User: One residue stands out on this target, the HTH-type transcriptional regulator NsrR from Exiguobacterium: an arginine near the end of a helix, a positive charge that both chains of the starting antibody already touch. I want to learn what makes a binder better around it. Here are the two starting sequences.
Target: MRLKRATEHGLLTLLFLAHTSKSMTRRGEYVKTRDISLQCNISYEHLTKIISILGRAGLLRTRAGREGGVQLLPLSHTVRVGDVVALFERPLFPGTRYQVCALDQLLDVALISFFNTLNQVTIKQLADDLPPHFFLDIS
Starting antibody Fv, heavy then light chain: VH: EVQLVESGGGLVQPGGSLRLSCAASGFTYDDYYTHWVRQAPGKGLEWVAVVYSDGSITNYADSVKGRFTISADTSKNTAYLQMNSLRAEDTAVYYCSRVVLEGGELKEYWGQGTLVTVSS VL: DIQMTQSPSSLSASVGDRVTITCRASQDIESYLAWYQQKPGKAPKLLIYSVDKLASGVPSRFSGSRSGTDFTLTISSLQPEDFATYYCQQYGLETYSATFGQGTKVEIK

The two are predicted to dock like this:
């Protein structure tokens, strides 16, 4: 299974932000966009695209300037892995599909099962289960 | 059966006040933004203000800062726009909108709009 | 403050035509750009966000692109239901501030 690169980067960005928010000494701090870029190995240009999608979805907010950056929103505490994957991968099946009914039905069941599996886990749960030092120590 | 309904519009004299409401029904989400967007007769769209569902984040267009206050009451599933020191240029249809992530899809809902007329 | 300048202010086109609408930002807004459609007497409808990402249920004949601070909405083959006014919107560059362009009216030729 190969997800779009944007999907992988979106998941990584949320995981990093969720991980970092646990270990920060001051709640409500913004994480610098350059730190996300470095830690997740995502180019700055591509990362701003990812952030604009996640921000529109209400998962994070941004602030410009020296004290600015990226901050998770409360929705990110309950968002499930499959919902984030769907946000980036949609549309998976544009409207009309193949006209082979049995094959289309089988593919629909498989797709439902795929997302049901991913939606058993929230982004927060996945971030909580990361090994120590999965991301570089950022204080 | 998801709905946003604006209310509280009407005729008011310059310098007056009105309070608009954006009542939501059929939504099952706890975390969302509510926006107010206005449209003067025959003119384009103008963003006015935003509030996060728990009231923790607000922002305003420069044209209304200091005169308008946005708020949210999650127990009533309603957002409010308190408009003070109204001017003729505030005459518009006021829409509220809500952006939600629903089943992995970004969805944006709008109300029908409520007319505010500021006239001597 | 960020200003969004649309062109043209109006255009006339026939069903099946390729239509292009341009929006220029007064400063770099990265990918924080959306497109809206509005029909008379109706609330606006989100078409595109993040420059080129289609909102739910929006037909694939709509597409968006960026070159620096210039943004383009393209309708590849205009349909009867596409006659409307279109607005660009910058969003989210600063915590949930937004600015609309002045609009582009697409009319039947």
């Amino acid at each position: 299974m190969r997800l779009k690169r944007a999907t992988e980067h979106g998941l990584l960005t949320l995981l990093f932000l969720a991980h970092t928010s646990k270990s920060m000494t001051r709640r409500g701090e913004y994480v610098k966009t350059r730190d996300i870029s470095l830690q997740c190995n995502i180019s700055y240009e591509h990362l701003t695209k990812i952030i604009s999608i996640l921000g529109r979805a209400g998962l994070l907010r941004t602030r410009a300037g020296r004290e600015g950056g990226v901050q998770l929103l409360p929705l990110s505490h309950t968002v499930r892995v499959g919902d984030v994957v769907a946000l980036f991968e949609r549309p998976l099946f544009p409207g009309t599909r193949y006209q082979v009914c049995a094959l289309d039905q089988l593919l629909d069941v498989a797709l439902i099962s795929f997302f049901n599996t991913l939606n058993q886990v929230t982004i927060k749960q996945l971030a909580d289960d990361l090994p120590p030092h999965f991301f570089l120590d950022i204080s | 059966e998801v709905q946003l309904v604006e209310s509280g519009g009407g005729l008011v004299q310059p310098g007056g006040s009105l309070r608009l409401s954006c009542a939501a029904s059929g939504f099952t989400y706890d975390d969302y933004y509510t926006h107010w967007v206005r449209q003067a007769p025959g003119k384009g769209l103008e963003w006015v203000a935003v509030v996060y569902s728990d009231g923790s984040i607000t922002n305003y267009a420069d044209s209304v800062k200091g005169r308008f206050t946005i708020s949210a009451d999650t127990s009533k599933n309603t957002a409010y726009l308190q408009m003070n020191s109204l001017r003729a240029e505030d005459t518009a249809v006021y829409y509220c909108s809500r952006v939600v992530l629903e089943g992995g899809e970004l969805k944006e809902y709008w109300g029908q709009g409520t007319l505010v007329t500021v006239s001597s | 403050d960020i200003q969004m300048t649309q062109s043209p202010s109006s255009l006339s086109a026939s069903v099946g035509d390729r239509v292009t609408i341009t929006c220029r930002a007064s400063q770099d807004i990265e990918s924080y750009l959306a497109w809206y459609q509005q029909k008379p007497g109706k609330a606006p409808k989100l078409l595109i966000y993040s420059v080129d990402k289609l909102a739910s249920g929006v037909p694939s004949r709509f597409s968006g692109s960026r070159s620096g601070t210039d943004f383009t909405l393209t309708i590849s083959s205009l349909q009867p239901e596409d006659f409307a006014t279109y607005y660009c919107q910058q969003y989210g560059l600063e915590t949930y501030s937004a600015t609309f362009g002045q609009g582009t009216k697409v009319e039947i030729k």

Reply: That arginine is Arg56. I mark heavy-chain residues H: and light-chain residues L:, and leave the target's own residues without a prefix; numbering simply runs along each chain. Every structure and every binding effect here is computed, not measured. At the start, H:Glu108 forms a salt bridge with Arg56, while L:Tyr36 and L:Gln89 hydrogen-bond to it. L:Ser50 and L:Asp52 hold Lys49 nearby.

User: Round 1 brings three mutations: H:Glu105Ala, L:Lys53Ile and L:Gln89Glu. What do the old residues do, and what happens?

Reply: H:Glu105, in CDR-H3, forms a salt bridge with Arg90. L:Lys53, in CDR-L2, uses its side chain to hydrogen-bond to the backbone of Leu87. L:Gln89, in CDR-L3, hydrogen-bonds to Arg56. The triple mutant is a better predicted binder and becomes the incumbent. H:Ala105 now only grazes Arg90, L:Ile53 rests against the target's Ile53, and L:Glu89 forms a salt bridge with Arg56. An acid facing an arginine is a likely contributor, but the three changes arrive together, so none can claim the gain.

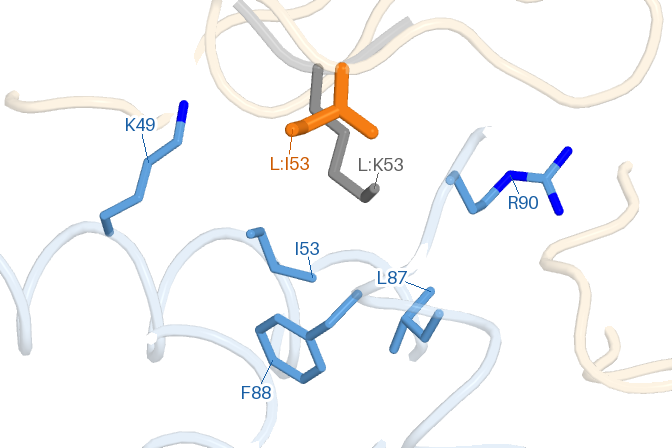
L:Lys53Ile, with the old side chain in gray, the new one in orange and the target's Lys49, Ile53, Leu87, Phe88 and Arg90 in blue. In every panel, a dashed line is a polar contact in that particular model; the discussion ignores those that don't recur across predictions.

User: Those three stay in. Round 2 is a single mutation, L:Thr95Ser, also in CDR-L3. Does the threonine touch anything?

Reply: Nothing steadily. Even so, predicted affinity rises, and the serine version is the new incumbent. Serine has no steady contact either. Elsewhere, H:Leu106 gains packing against Leu87, and H:Gly104 loses a backbone hydrogen bond to Asp83. The contacts don't explain the improvement; serine is slightly smaller, but how that helps is unclear.

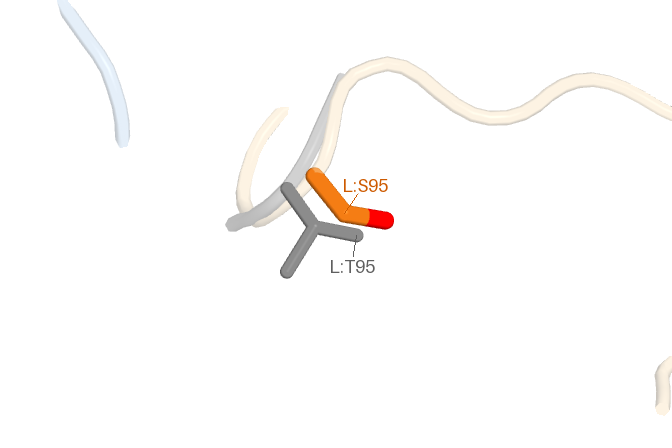
L:Thr95Ser, with no target residue close enough to be drawn.

User: Round 3 goes back to the arginine with H:Glu108Asp. The charge is the same and the side chain is shorter. How does it do?

Reply: H:Glu108, in CDR-H3, holds Arg56 in a salt bridge. The aspartate is computed to be strongly unfavorable, so the incumbent stands. The model no longer settles on a reliable placement for the antibody, so there are no new contacts to read. A plausible reason is reach: aspartate is one carbon shorter and may fall short of Arg56.

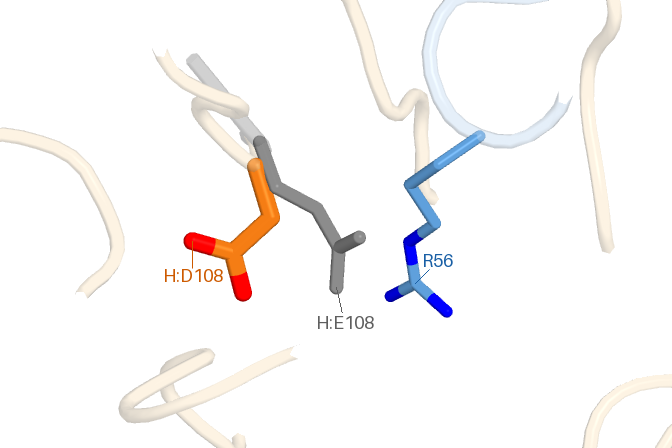
H:Glu108Asp, the variant laid onto the earlier design's pose, near the target's Arg56.

User: So glutamate stays at H:108. Round 4 combines H:Thr34Met, H:Val99Pro and L:Glu89Gln. What is at stake?

Reply: H:Thr34, in CDR-H1, has no steady contact with the target. H:Val99, in CDR-H3, lightly touches Arg56 and Ala57, and L:Glu89 has its salt bridge with Arg56. Together the mutations are predicted to be very harmful, and the incumbent is kept. Again the predicted placement is too uncertain to interpret. Proline's rigidity may disturb the CDR-H3 loop, but nothing here separates it from the other two.

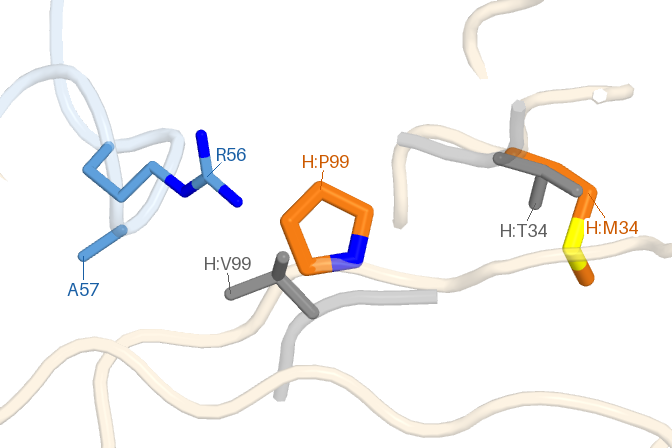
H:Val99Pro and H:Thr34Met, the variant laid onto the earlier design's pose, near the target's Arg56 and Ala57.

User: Round 5 stays in the light chain: L:Ser50Thr, L:Glu89Gly and L:Tyr96Phe. What do those residues give the incumbent?

Reply: L:Ser50 hydrogen-bonds to Lys49 and Ser52. L:Glu89 pairs with Arg56. L:Tyr96 packs on Leu73, and its side chain hydrogen-bonds to the backbone of Gly55 and Leu60. The trio is a far poorer predicted binder, so the incumbent remains. L:Thr50 keeps its bond to Ser52 but not the one to Lys49, L:Gly89 touches nothing steadily, and L:Phe96 keeps only the packing on Leu73. Lost polar contacts probably matter, since glycine has no charge and phenylalanine no hydroxyl, though the share of each is unknown.

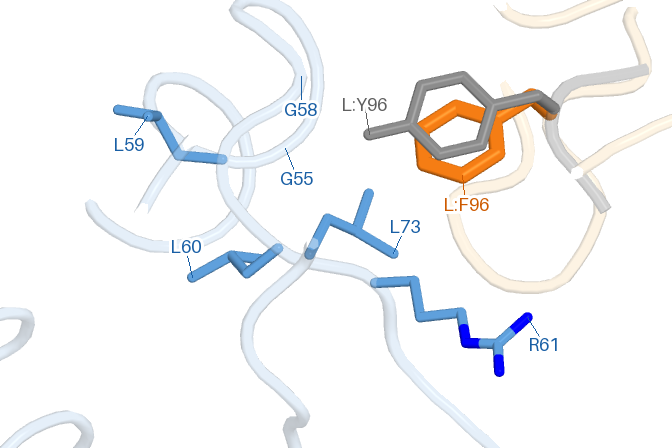
L:Tyr96Phe, with the target's Gly55, Gly58, Leu59, Leu60, Arg61 and Leu73.

User: Round 6 offers H:Tyr29Lys, L:Tyr32Pro and L:Ser56Ile. Could a lysine do well at H:29, with Asp83 close by?

Reply: H:Tyr29, in CDR-H1, packs on Leu75, Val79 and Asp83 and also hydrogen-bonds to Asp83 and to the backbone of Arg80. L:Tyr32 packs on Ser52, and L:Ser56 merely brushes Arg90. With all three changed, predicted affinity falls, and the incumbent holds. H:Lys29 does form a salt bridge with Asp83, but the packing on Leu75 and Val79 is gone. One new charge may not repay the lost aromatic surface, although the light-chain mutations could share the blame.

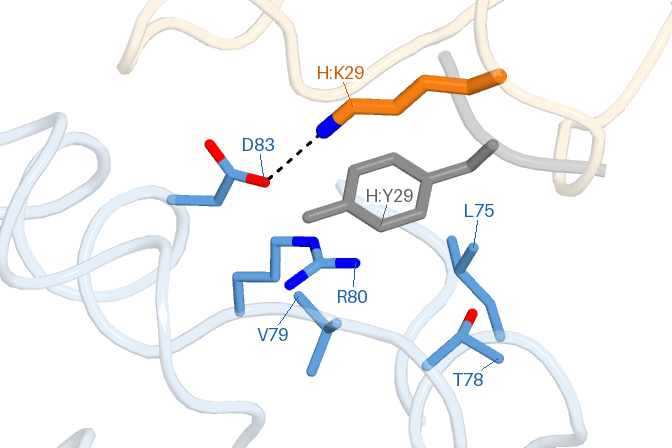
H:Tyr29Lys, with the target's Leu75, Thr78, Val79, Arg80 and Asp83.

User: Round 7 is tiny: L:Ala55Gly, in CDR-L2. Does removing one methyl group register?

Reply: L:Ala55 only skims Arg90. Yet the glycine is predicted to be very harmful, and the incumbent stays. L:Gly55 has no steady contact, and across the interface H:Leu106 loses its packing on Arg56. Glycine makes a loop more flexible, which may be the trouble, but the contacts alone don't account for so large a drop.

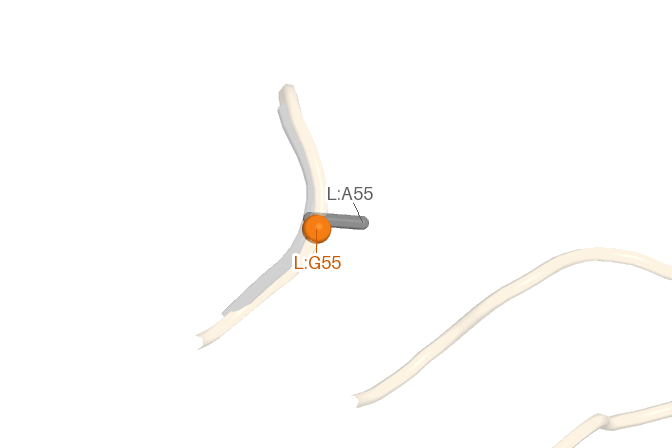
L:Ala55Gly, the old binder laid onto the new pose, with no target residue close enough to be drawn.

User: Round 8 trims a greasy residue in CDR-L3: L:Leu93Ala. What does the leucine hold?

Reply: It packs on Ile51, Gly55 and Thr62, and its backbone hydrogen-bonds with the backbone of Thr62. Alanine makes a far poorer predicted binder; the incumbent is unchanged. L:Ala93 packs on Arg61 instead, and the leucine's listed contacts disappear. The likely reason is size: alanine is too small to fill the same space.

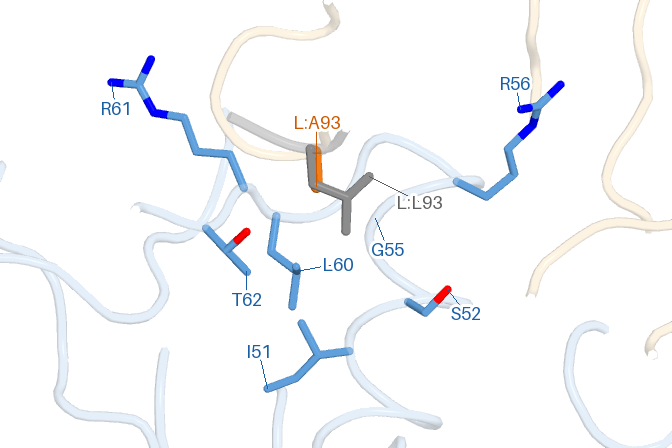
L:Leu93Ala, with the target's Ile51, Ser52, Gly55, Arg56, Leu60, Arg61 and Thr62.

User: Round 9 is L:Glu30Gly, in CDR-L1. What does this glutamate do?

Reply: It packs on Thr48. Replacing it with glycine is computed to be strongly unfavorable, so the glutamate stays. No trustworthy placement emerges for the variant. Glycine brings no side chain to cover Thr48, which may be part of the reason.

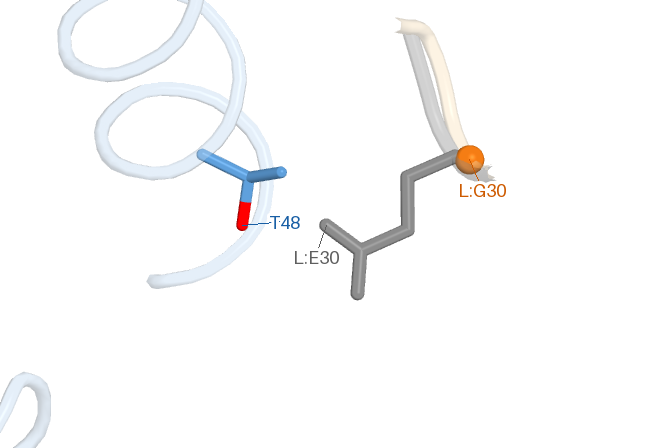
L:Glu30Gly, the variant laid onto the earlier design's pose, near the target's Thr48.

User: Round 10 changes H:Tyr52Met, H:Ile57Trp and L:Tyr32Thr. The first tyrosine looks busy, doesn't it?

Reply: It does. H:Tyr52, in CDR-H2, packs on Gly58, Leu73 and Pro74, and its side chain hydrogen-bonds to the backbone of Gly58 and Leu75. H:Ile57 packs on Arg61 and Leu73, and L:Tyr32 on Ser52. The combination is predicted to be helpful and becomes the incumbent. H:Met52 has no steady contact, H:Trp57 packs on Arg61, and L:Thr32 barely reaches Ser52. Tryptophan's broad aromatic face may suit the arginine, but the three are not separated, and the contacts, several of them lost, don't clearly explain the gain.

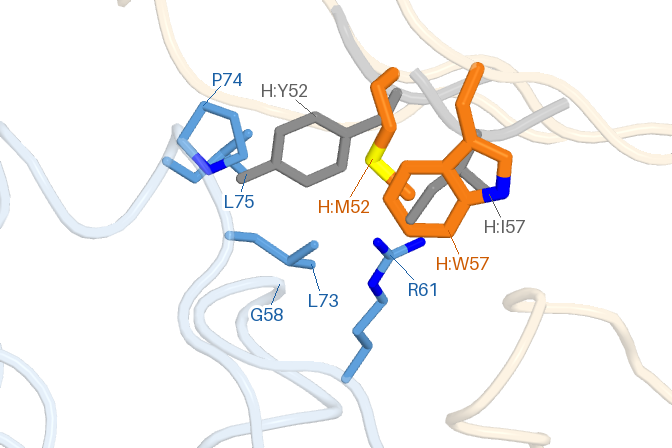
H:Tyr52Met and H:Ile57Trp, with the target's Gly58, Arg61, Leu73, Pro74 and Leu75.

User: With those three carried forward, Round 11 tries H:Gly104Asp, L:Tyr91Trp and L:Leu93Phe. What are they replacing?

Reply: H:Gly104 makes a backbone hydrogen bond to Asp83. L:Tyr91 packs on Arg56, and its side chain hydrogen-bonds to the backbone of Ser52. L:Leu93 still sits against Ile51, Gly55 and Thr62. Predicted affinity falls sharply, and the incumbent stays. The antibody adopts a different pose: H:Asp104 forms a salt bridge with Lys32, L:Trp91 hardly meets Arg56, and L:Phe93 packs among Leu59, Leu75, Val79, Asp83 and Leu87. The added bulk and charge may not fit the original arrangement, but which mutation shifts it is unknown.

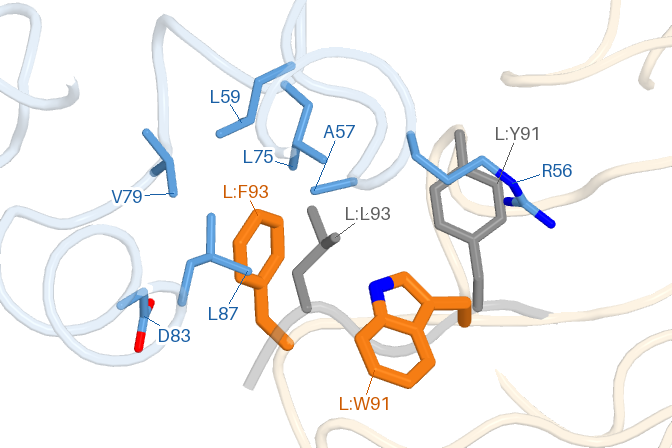
L:Leu93Phe and L:Tyr91Trp, the old binder laid onto the new pose, with the target's Arg56, Ala57, Leu59, Leu75, Val79, Asp83 and Leu87.

User: Round 12 has H:Asp31Gly, L:Leu93Ala and L:Tyr96Asn. What does the incumbent have there?

Reply: H:Asp31 packs on Leu75 and hydrogen-bonds to Thr78. L:Leu93 has its usual contacts. L:Tyr96 packs on Gly55, Gly58, Arg61 and Leu73, with side-chain hydrogen bonds to the backbone of Gly55 and Leu60. The triple mutant is a poorer predicted binder, and nothing is carried forward. H:Gly31 and L:Ala93 keep only faint contacts, with Leu75 and Thr62, and L:Asn96 has none that is steady. All three side chains shrink, so lost contact surface is the likely cause, shared in unknown proportions.

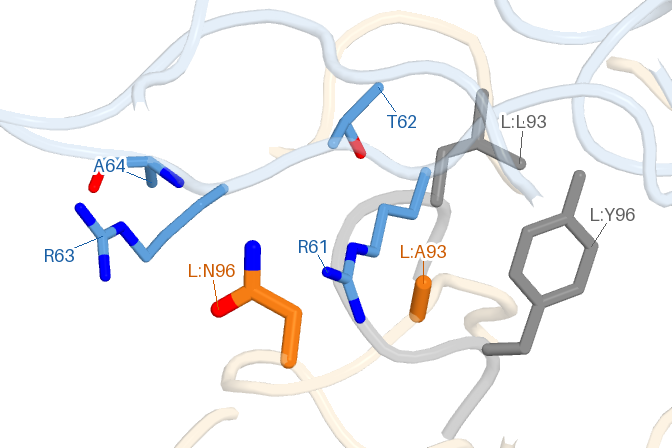
L:Leu93Ala and L:Tyr96Asn, the old binder laid onto the new pose, with the target's Arg61, Thr62, Arg63 and Ala64.

User: Round 13 tests L:Leu93Phe by itself. Is a larger greasy side chain welcome?

Reply: The leucine's contacts are as before: Ile51, Gly55 and Thr62. Phenylalanine is computed to be unfavorable, and the incumbent is retained. L:Phe93 packs on Thr62 and Ala64 but leaves Ile51 and Gly55. It is probably too bulky for the leucine's place.

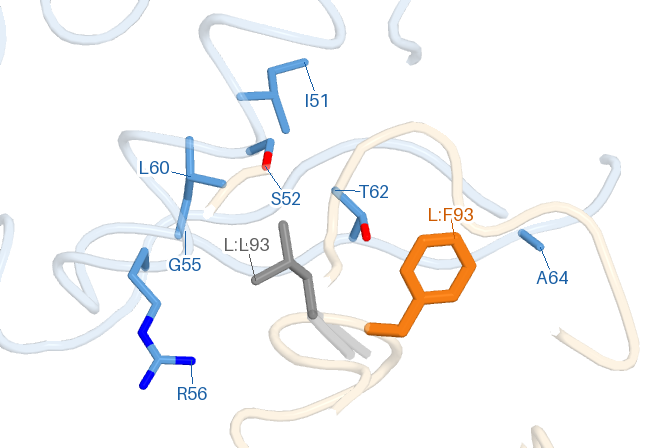
L:Leu93Phe, with the target's Ile51, Ser52, Gly55, Arg56, Leu60, Thr62 and Ala64.

User: Round 14 puts in three glutamines: H:Tyr32Gln, H:Ala105Gln and H:Glu108Gln. What do the old residues touch?

Reply: H:Tyr32 just touches Leu75, H:Ala105 has no steady contact, and H:Glu108 has the salt bridge with Arg56. As a set, the mutations are predicted to be harmless: about level with the incumbent, which therefore stays. H:Gln32 still just touches Leu75, H:Gln105 packs on Arg90, and H:Gln108 only lightly meets Arg56. Glutamine matches glutamate's length but lacks its charge, so the new contact with Arg90 may offset the lost salt bridge.

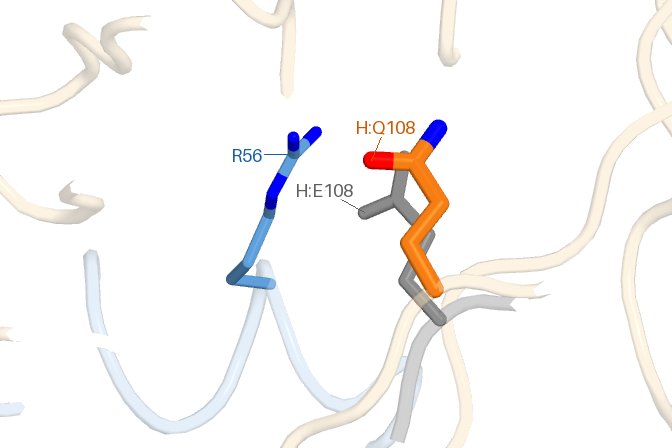
H:Glu108Gln, with the target's Arg56.

User: Which design is the overall best, then?

Reply: The incumbent from Round 10, a far better predicted binder than the start. It carries H:Tyr52Met, H:Ile57Trp, H:Glu105Ala, L:Tyr32Thr, L:Lys53Ile, L:Gln89Glu and L:Thr95Ser.
Final design, heavy then light chain: VH: EVQLVESGGGLVQPGGSLRLSCAASGFTYDDYYTHWVRQAPGKGLEWVAVVMSDGSWTNYADSVKGRFTISADTSKNTAYLQMNSLRAEDTAVYYCSRVVLEGGALKEYWGQGTLVTVSS VL: DIQMTQSPSSLSASVGDRVTITCRASQDIESTLAWYQQKPGKAPKLLIYSVDILASGVPSRFSGSRSGTDFTLTISSLQPEDFATYYCEQYGLESYSATFGQGTKVEIK

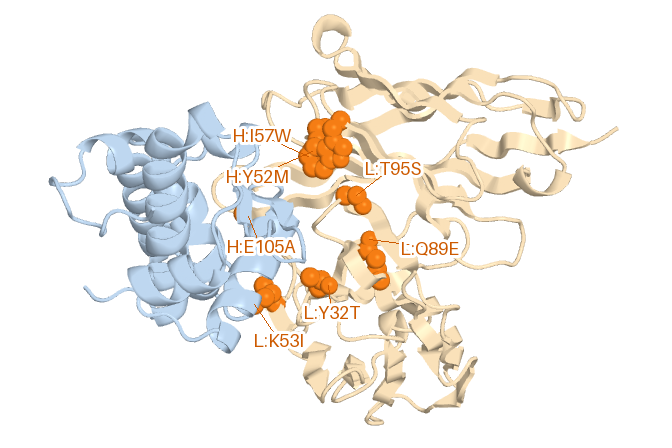
The whole final complex, with the target in pale blue, the binder in pale orange and the side chains that differ from the start as orange spheres.

User: What does this target want from a binder?

Reply: The predictions favor these choices. At L:93, keep leucine: alanine and phenylalanine each fail alone, so the site seems to want a mid-sized greasy side chain. Around Arg56, favor acids with reach. At H:108 glutamate suits and aspartate does not; glutamine passes only alongside other changes, so charge may matter less there than length. L:Glu89 also pairs with Arg56, though its own worth is never isolated.

Keep L:Glu30 and L:Ala55, since glycine is harmful at either. Keep tyrosine at L:96 too, more tentatively, because both replacements come in mixed sets. The same doubt covers the aromatic H:Tyr29 beside Leu75 and Val79. L:Ser95 is favored over threonine for reasons the contacts don't show.

H:52, H:57 and L:32 can accept change, at least together, and H:105 tolerates a small or a polar residue. What to avoid is shortening the acid at H:108, loosening the light-chain loops with glycine, and resizing L:Leu93.